# Shaping a nanobody against a DUF930 protein

How do you cover a surface where oily and polar groups lie side by side? Burying leucine, proline and aromatic rings is favorable, but each hydroxyl or backbone group buried with them gives up water and needs a new partner. That is the problem at this site on a DUF930 domain-containing protein from an unclassified Mesorhizobium. Every structure and outcome here is computed, and none is measured in an assay.

The target, possibly one domain of the full protein: MEIPTEEEARASLQAAKPSDWPNLQLSLGQCDKDTLGPGVRCAVDVTYDGLGGQKKRQSIVGFFKTPSGWMASLYQ

The starting nanobody: QVQLVESGGGSVQAGGSLRLSCAASGVTSDNYMMGWFRQAPGKQREFVAAILLINDYTYYADSVKGRFTITRDNAKNTMYLQMDSLKPEDTAVYYCNARELLSSRGSKFYWGQGTQVTVSS

A model of the two together, with the target as the first chain:
């Protein structure tokens, strides 16, 4: 089971949500084989700049590998 | 706005072939991954195959590699699943799926109604 590095996960998720999560930082939690597509499904902790300051959130993200790199889908 | 309609299901003997079609409306960009899932009675839905619309890169579950082929016809806005060397274990309702890749509100998933495939020995 191939899992993205934290920078691969951060960059792919930032590409999926470019204007919503400025200055995104990401910490990978547990990853399992995805059931909604190919690849893996991971718990992540994200930090980004929001109204009134830095925001933190826990999310579930699907990651799948393409020939040009990782792509991400935000599940929750 | 995205609507998916499957067709091509039916009954076939083991070793036979079927081709499923998924007519898509509202899929107007390459910002999607499209695919097929299946669900047999009493089992969880499982991933079968997917195609990435930006470059036609494909993915397959291990159980179908070498037997099933996913393709699409962009001009007809239709995706296909060619199923060869069918086995009784392939018996299931097959669902077409589309997933948005870039979305500010999280990835949105769209599902068709399903088409029955029955493989008898």
């Amino acid at each position: 089971m191939e899992i993205p590095t934290e920078e691969e996960a951060r960059a792919s998720l930032q590409a999926a949500k470019p204007s919503d999560w400025p200055n995104l930082q990401l910490s990978l939690g547990q990853c399992d084989k995805d059931t909604l597509g190919p690849g893996v499904r991971c718990a992540v902790d994200v930090t980004y700049d929001g109204l009134g300051g830095q925001k933190k959130r826990q999310s579930i993200v699907g990651f799948f590998k393409t020939p040009s790199g990782w792509m991400a889908s935000l599940y929750q | 706005q995205v609507q998916l309609v499957e067709s091509g299901g039916g009954s076939v003997q083991a070793g036979g072939s079927l081709r499923l079609s998924c007519a898509a409306s509202g899929v107007t960009s390459d910002n999607y991954m499209m695919g097929w899932f299946r669900q047999a009675p009493g089992k969880q839905r499982e991933f079968v195959a997917a195609i990435l619309l930006i470059n036609d890169y494909t993915y397959y579950a291990d159980s179908v590699k070498g037997r099933f082929t996913i393709t699409r016809d962009n001009a007809k806005n239709t995706m296909y699943l060619q199923m060869d060397s069918l086995k009784p274990e392939d018996t299931a309702v097959y669902y077409c799926n589309a997933r948005e890749l870039l979305s500010s509100r999280g990835s949105k998933f769209y599902w068709g109604q399903g088409t029955q495939v029955t493989v008898s020995s």

Numbering runs sequentially along each chain, without an antibody scheme. All changes are in the binder, and each design is made from the running best and compared with it.

## 1. S107A

In CDR3, binder S107 hydrogen-bonds to target S73 and pairs its backbone with target L74. What happens when S107A removes the hydroxyl?

Computed binding goes up, and this becomes the running best. Alanine keeps the backbone pairing and rests against target Y75, while binder R99 gains a hydrogen bond to the target's L36 backbone. A small nonpolar group seems to suit this spot.

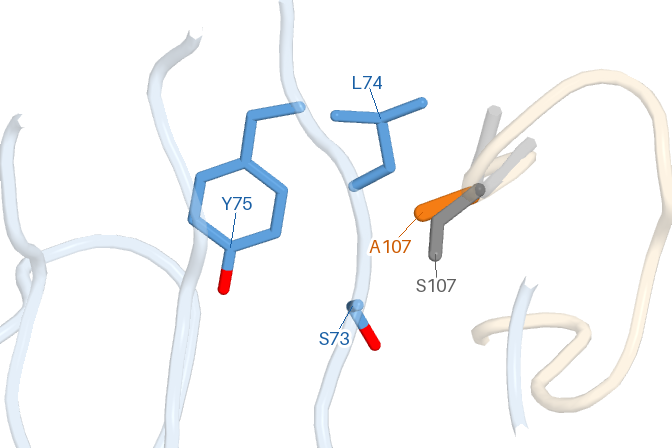
S107A beside target S73, L74 and Y75, with the old side chain gray, the new one orange and target residues blue. In every panel, a dashed line is a polar contact in that particular model; the text counts only contacts that most of the models share.

## 2. R99L

Binder R99, also in CDR3, hydrogen-bonds to target S73, Y75 and the L36 backbone. How does R99L fare?

It comes out far behind in the prediction and is dropped. Leucine only grazes target S73, probably leaving polar groups without a partner.

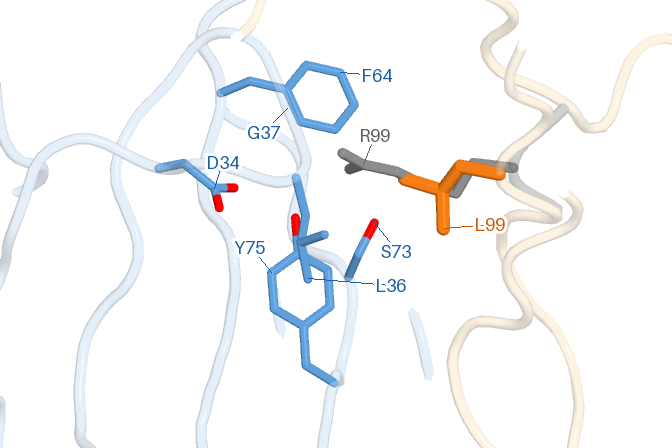
R99L among target L36, S73 and Y75.

## 3. A50V

In CDR2, binder A50 just reaches target P38. What does the larger side chain of A50V do?

The design is predicted to bind much more weakly, so alanine stays. Valine meets P38 more fully, but binder R99 loses target S73 and binder L52 loses target T66. The added bulk may shift how the nanobody sits.

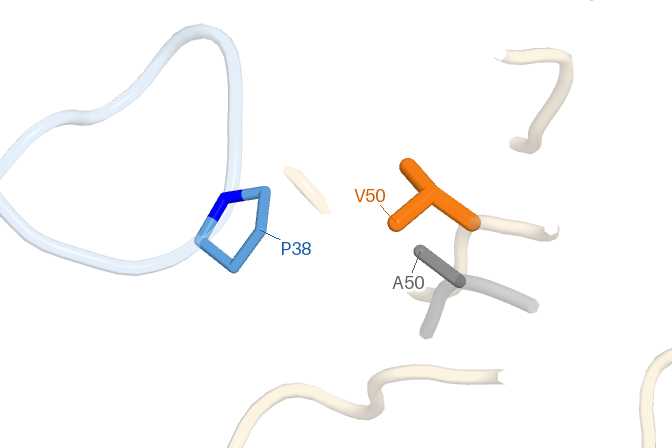
A50V next to target P38.

## 4. Y57L and S104N

Binder Y57 in CDR2 lies against target P67, and the backbone of binder S104 in CDR3 hydrogen-bonds to target K17. Where do Y57L and S104N lead?

Together they are predicted to be harmful, and neither is kept. Leucine adds contact with target T66 and asparagine with target D20, but binder R99 loses its bonds to target L36 and S73, which may outweigh those gains.

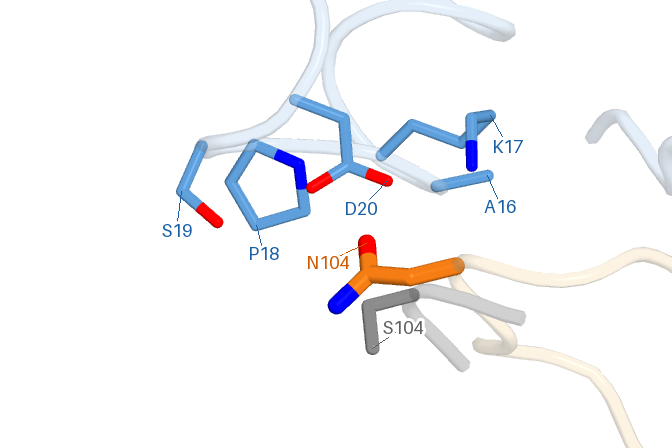
S104N near target K17 and D20.

## 5. R99G and L102S

Binder R99 bonds to target L36, S73 and Y75, while its CDR3 neighbor L102 touches target A16. What would you expect from R99G with L102S?

Computed binding goes down sharply, and the running best stands. Serine still touches A16, but glycine makes no lasting contact, and CDR3 loses its backbone bonds to target K17 and L74. Emptying position 99 may unsettle the loop.

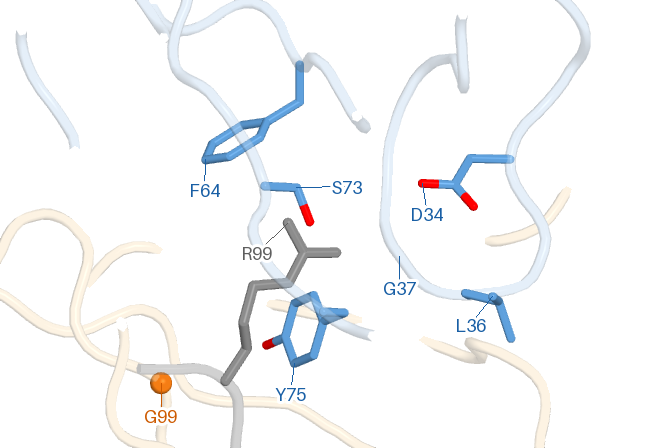
R99G with target L36, S73 and Y75.

## 6. L52I and R99A

Binder L52 in CDR2 covers target F64 and T66, and binder R99 has the same polar partners. What about L52I with R99A?

By the model, this design is far less likely to bind, and it is discarded. Its placement on the target is too uncertain for contacts to explain why.

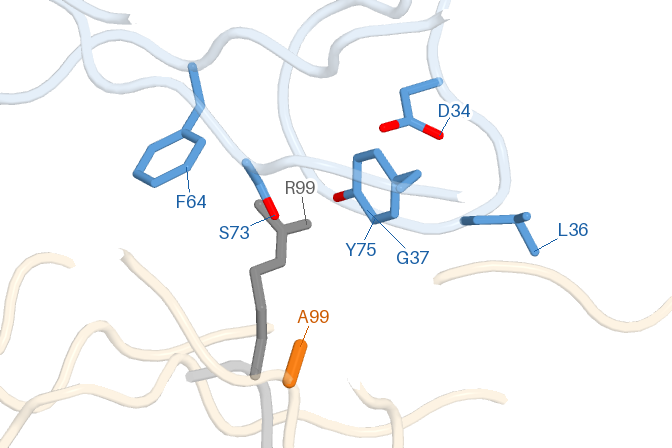
R99A with target L36, S73 and Y75.

## 7. L102W and G106Y

Binder L102 touches target A16, while G106, further along CDR3, skims target K17 and L74. What follows when L102W and G106Y add aromatic rings?

The design is predicted to bind more tightly and becomes the running best. Tyrosine lies across target L74, Y75 and Q76 and hydrogen-bonds to target R57. Binder R105 gains a salt bridge to target D20, though it also nears the positive R57. Tryptophan hardly reaches A16, so tyrosine looks the likelier contributor, but this pair cannot establish that.

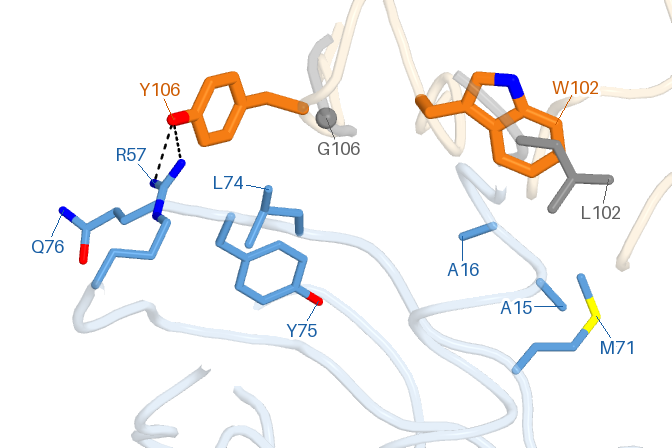
G106Y and L102W with target A16, R57, L74, Y75 and Q76.

## 8. Y106P

Binder Y106 now engages target R57 and the strand from L74 to Q76. How does Y106P compare?

It comes out behind in the prediction, so tyrosine stays. Proline reaches only target L74, and binder R99 loses its bonds to target L36 and S73. Both the smaller surface and the constrained backbone could be responsible.

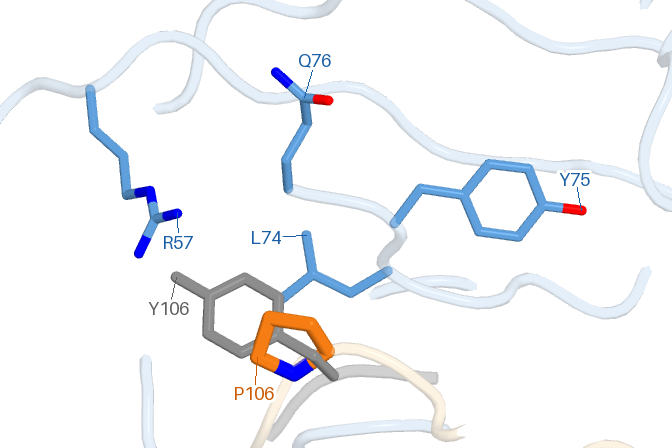
Y106P beside target R57, L74, Y75 and Q76.

## 9. R99Y and S104W

Binder R99 bonds to target L36, S73 and Y75, and the backbone of binder S104 to target K17. What do R99Y and S104W bring?

The pair is predicted to be very harmful and is dropped. Tyrosine still bonds to S73 and Y75 and adds contact with target G37 and F64, but the L36 bond goes, and tryptophan only brushes K17. Either bulky ring might fit poorly.

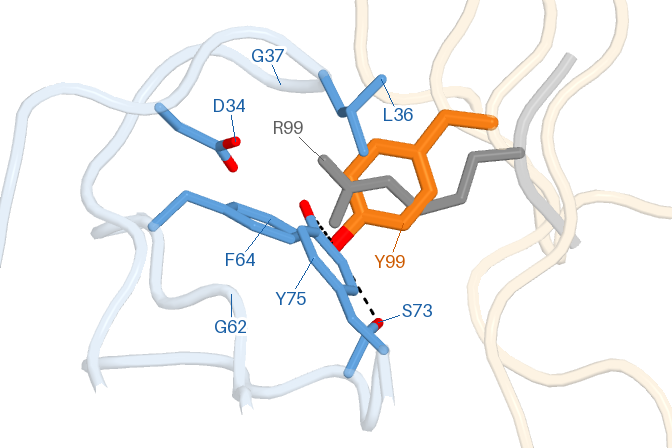
R99Y among target G37, F64, S73 and Y75.

## 10. Y106F and F109V

Binder Y106 hydrogen-bonds to target R57, and binder F109, late in CDR3, sits against target L36 and Y75. What is the effect of Y106F with F109V?

Computed binding falls steeply, and neither is kept. Phenylalanine holds the strand contacts without the R57 bond, valine loses Y75, and binder R99 loses target L36 and S73. Any of these losses could matter.

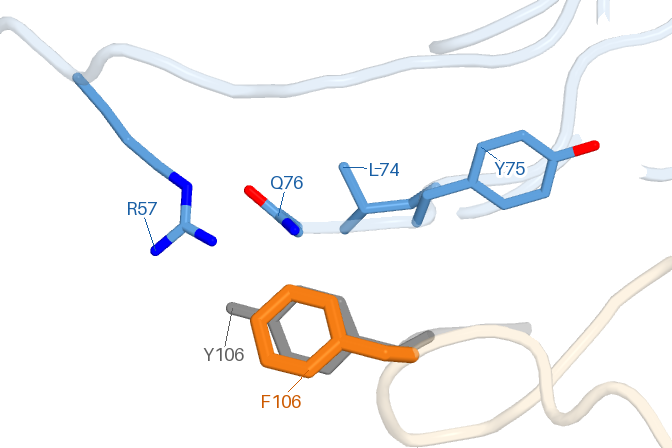
Y106F beside target R57, L74, Y75 and Q76.

## 11. Y59S and S104H

Binder Y59 in CDR2 rests on target P38 and hydrogen-bonds to the target's K65 backbone, while binder S104 bonds to target K17. How do Y59S and S104H fare?

The model finds binding far less likely, leaving the running best unchanged. Histidine preserves the backbone bond to K17, but serine loses K65 and most of its contact with P38. That points toward position 59, although the salt bridge to target D20 also disappears.

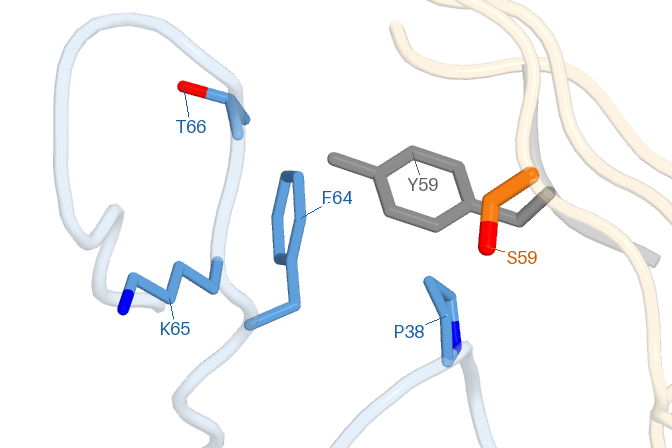
Y59S near target P38 and K65.

## 12. W102M and A107V

Binder W102 grazes target A16, and binder A107 touches target Y75 while pairing with the L74 backbone. Which way do W102M and A107V move things?

Predicted binding weakens, and both are set aside. Methionine finds target M71 and valine adds target S73, but binder R99 sits less snugly against target S73 and Y75, and the bridge to target D20 goes. Valine may crowd its neighbors.

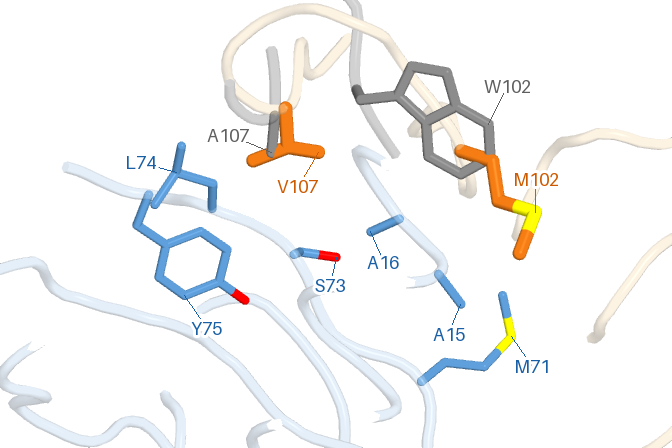
A107V and W102M with target A16, M71, S73, L74 and Y75.

## 13. L52A and R105T

Binder L52 touches target F64. Binder R105 touches target L74 and pairs with target D20, close to the like charge of target R57. What comes of L52A with R105T?

The design lands far behind in the prediction and is dropped. Alanine has no stable contact, and threonine offers only a backbone bond to target K17. Any relief from repulsion seems outweighed by the lost packing and salt bridge.

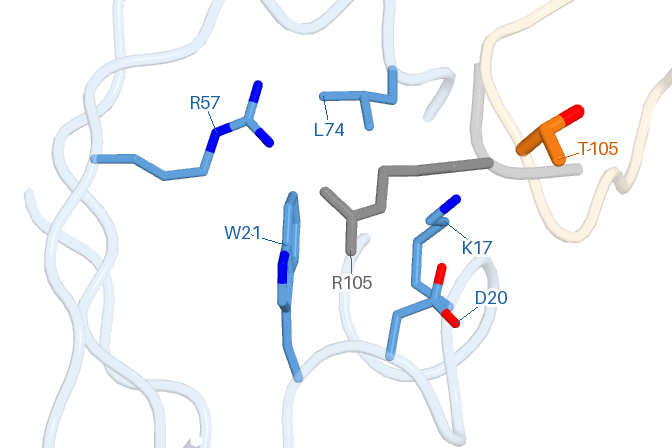
R105T among target K17, D20, R57 and L74.

## 14. Y59W and F109Y

Binder Y59 engages target P38 and K65, and binder F109 meets target L36 and Y75. What if Y59W and F109Y exchange these rings for others?

Much weaker binding is predicted, so the originals stay. Tryptophan spreads over target P38, F64 and T66 but loses the K65 bond, while tyrosine adds a bond to Y75. Binder R99 and R105 lose their bonds to target L36 and D20 respectively, suggesting that the larger groups disturb the fit.

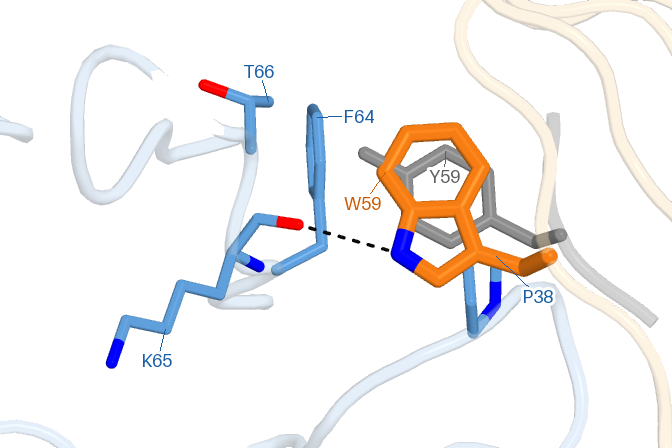
Y59W with target P38, F64, K65 and T66.

## 15. R99H and S104G

Binder R99 still bonds to target L36, S73 and Y75, and binder S104 to target K17. What would you expect from R99H with S104G?

Computed binding goes up, giving a new running best. Histidine hydrogen-bonds to S73 and lies against Y75, glycine retains the backbone bond to K17, and binder I54 meets target M71. A compact polar ring may fit well here, or glycine may ease the loop's turn; the pair leaves this open.

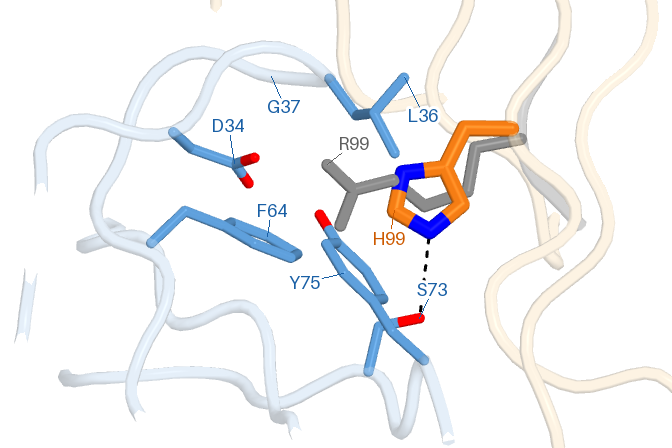
R99H among target L36, S73 and Y75.

## 16. Y106P

In this altered loop, binder Y106 bonds to target R57 and covers target L74 and Q76. How does Y106P fare now?

It is again predicted to be harmful and is dropped. Proline merely skims target L74 and Y75, and the loop loses its links to target K17 and D20. Tyrosine may help position its neighbors.

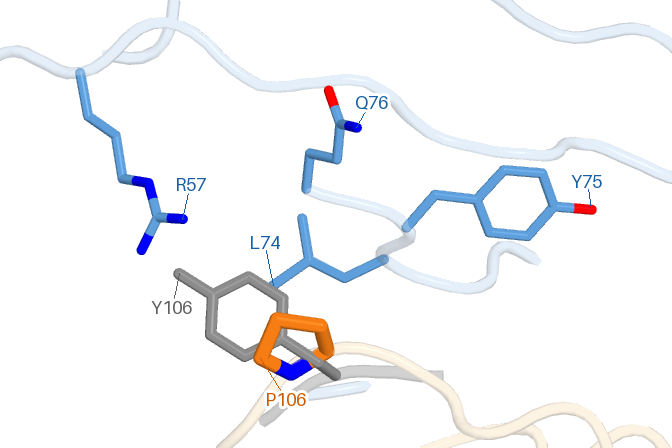
Y106P with target R57, L74, Y75 and Q76.

## 17. F109N

Binder F109 rests against target L36 and Y75. What does the polar side chain of F109N do there?

Binding becomes less likely, by the model, so phenylalanine remains. Asparagine keeps L36 but loses Y75, and binder G104 loses its bond to target K17. A new bond from binder H99 to the target's L36 backbone apparently cannot compensate.

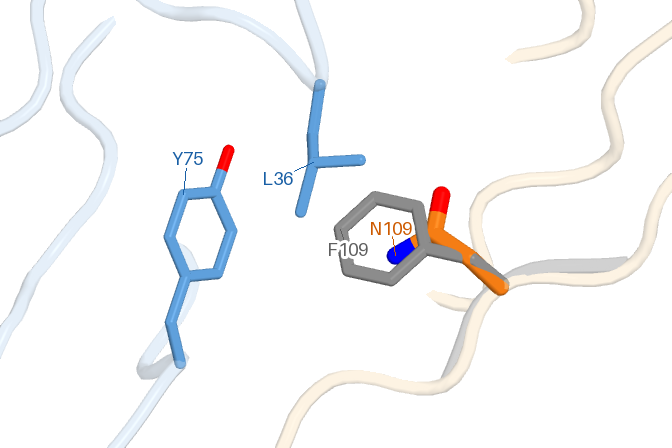
F109N beside target L36 and Y75.

## 18. M33I and G104Q

Binder M33 in CDR1 touches target P38 and F64, and the backbone of binder G104 bonds to target K17. Where do M33I and G104Q lead?

Computed binding goes down, and neither is kept. Both new residues retain those partners, and binder F47 loses target G37, so the contacts explain little.

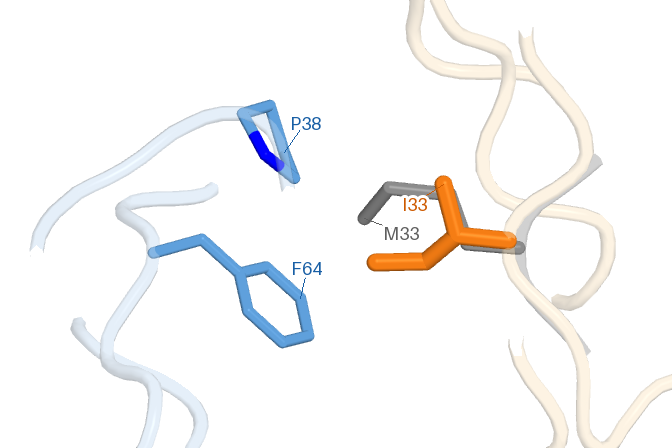
M33I next to target P38 and F64.

## 19. Y59L and F109M

Binder Y59 engages target P38 and K65, while binder F109 covers target L36 and Y75. How do Y59L and F109M, both nonpolar, compare?

They come out behind in the prediction, and the running best holds. Contacts with P38, L36 and Y75 survive, but the bonds to target K65 and K17 vanish, as does binder I54's contact with target M71. Nonpolar contact alone seems insufficient.

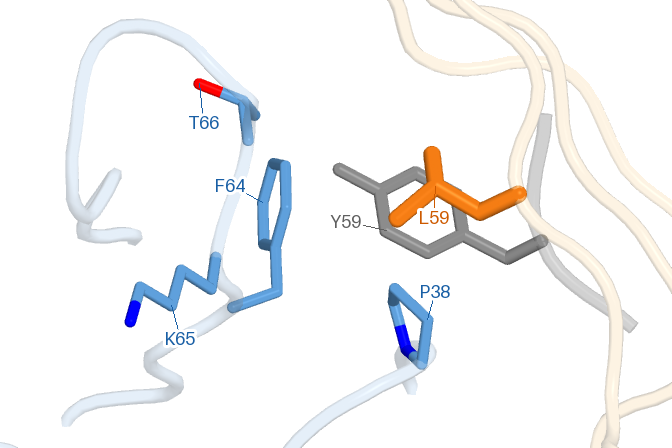
Y59L near target P38 and K65.

## What this target wants

The overall best is design 15, which carries R99H, L102W, S104G, G106Y and S107A. It is predicted to bind much more tightly than the start, with a confidently modelled interface.

Its sequence: QVQLVESGGGSVQAGGSLRLSCAASGVTSDNYMMGWFRQAPGKQREFVAAILLINDYTYYADSVKGRFTITRDNAKNTMYLQMDSLKPEDTAVYYCNAHELWSGRYAKFYWGQGTQVTVSS

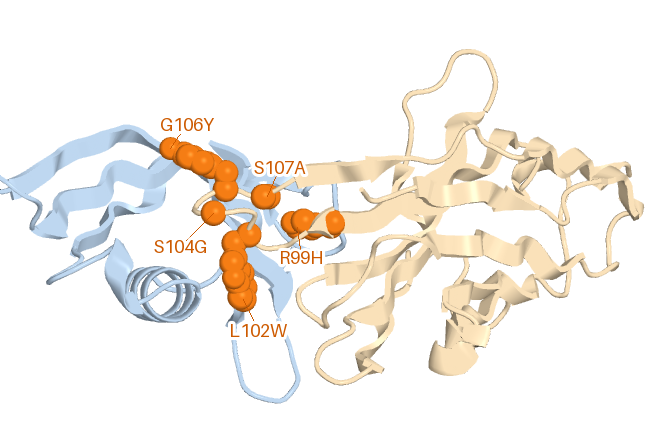
The final complex, with the target pale blue, the binder pale orange and side chains that differ from the start as orange spheres.

The predictions favor a CDR3 that follows the target strand from S73 to Q76. On the binder, that means a small alanine at 107, a tyrosine at 106 reaching target R57, and a phenylalanine at 109 spanning target L36 and Y75. Position 99 favors a polar partner for target S73, either arginine or, alongside glycine at 104, histidine. Binder R105 supplies the salt bridge to target D20, while the value of binder W102 remains unclear.

Around target P38 and F64, the predictions favor keeping the binder's nonpolar M33 and L52, its small A50, and Y59 with its bond to the target's K65 backbone. Framework F37 and F47 cover target L36 to P38, though neither is varied.

Single changes argue against leucine at 99, valine at 50, proline at 106 and asparagine at 109. Paired changes warn, less directly, against tiny residues or tyrosine at 99, and against replacing binder Y59 or R105. Added contact tends to lower predicted binding when it costs polar bonds elsewhere in the interface.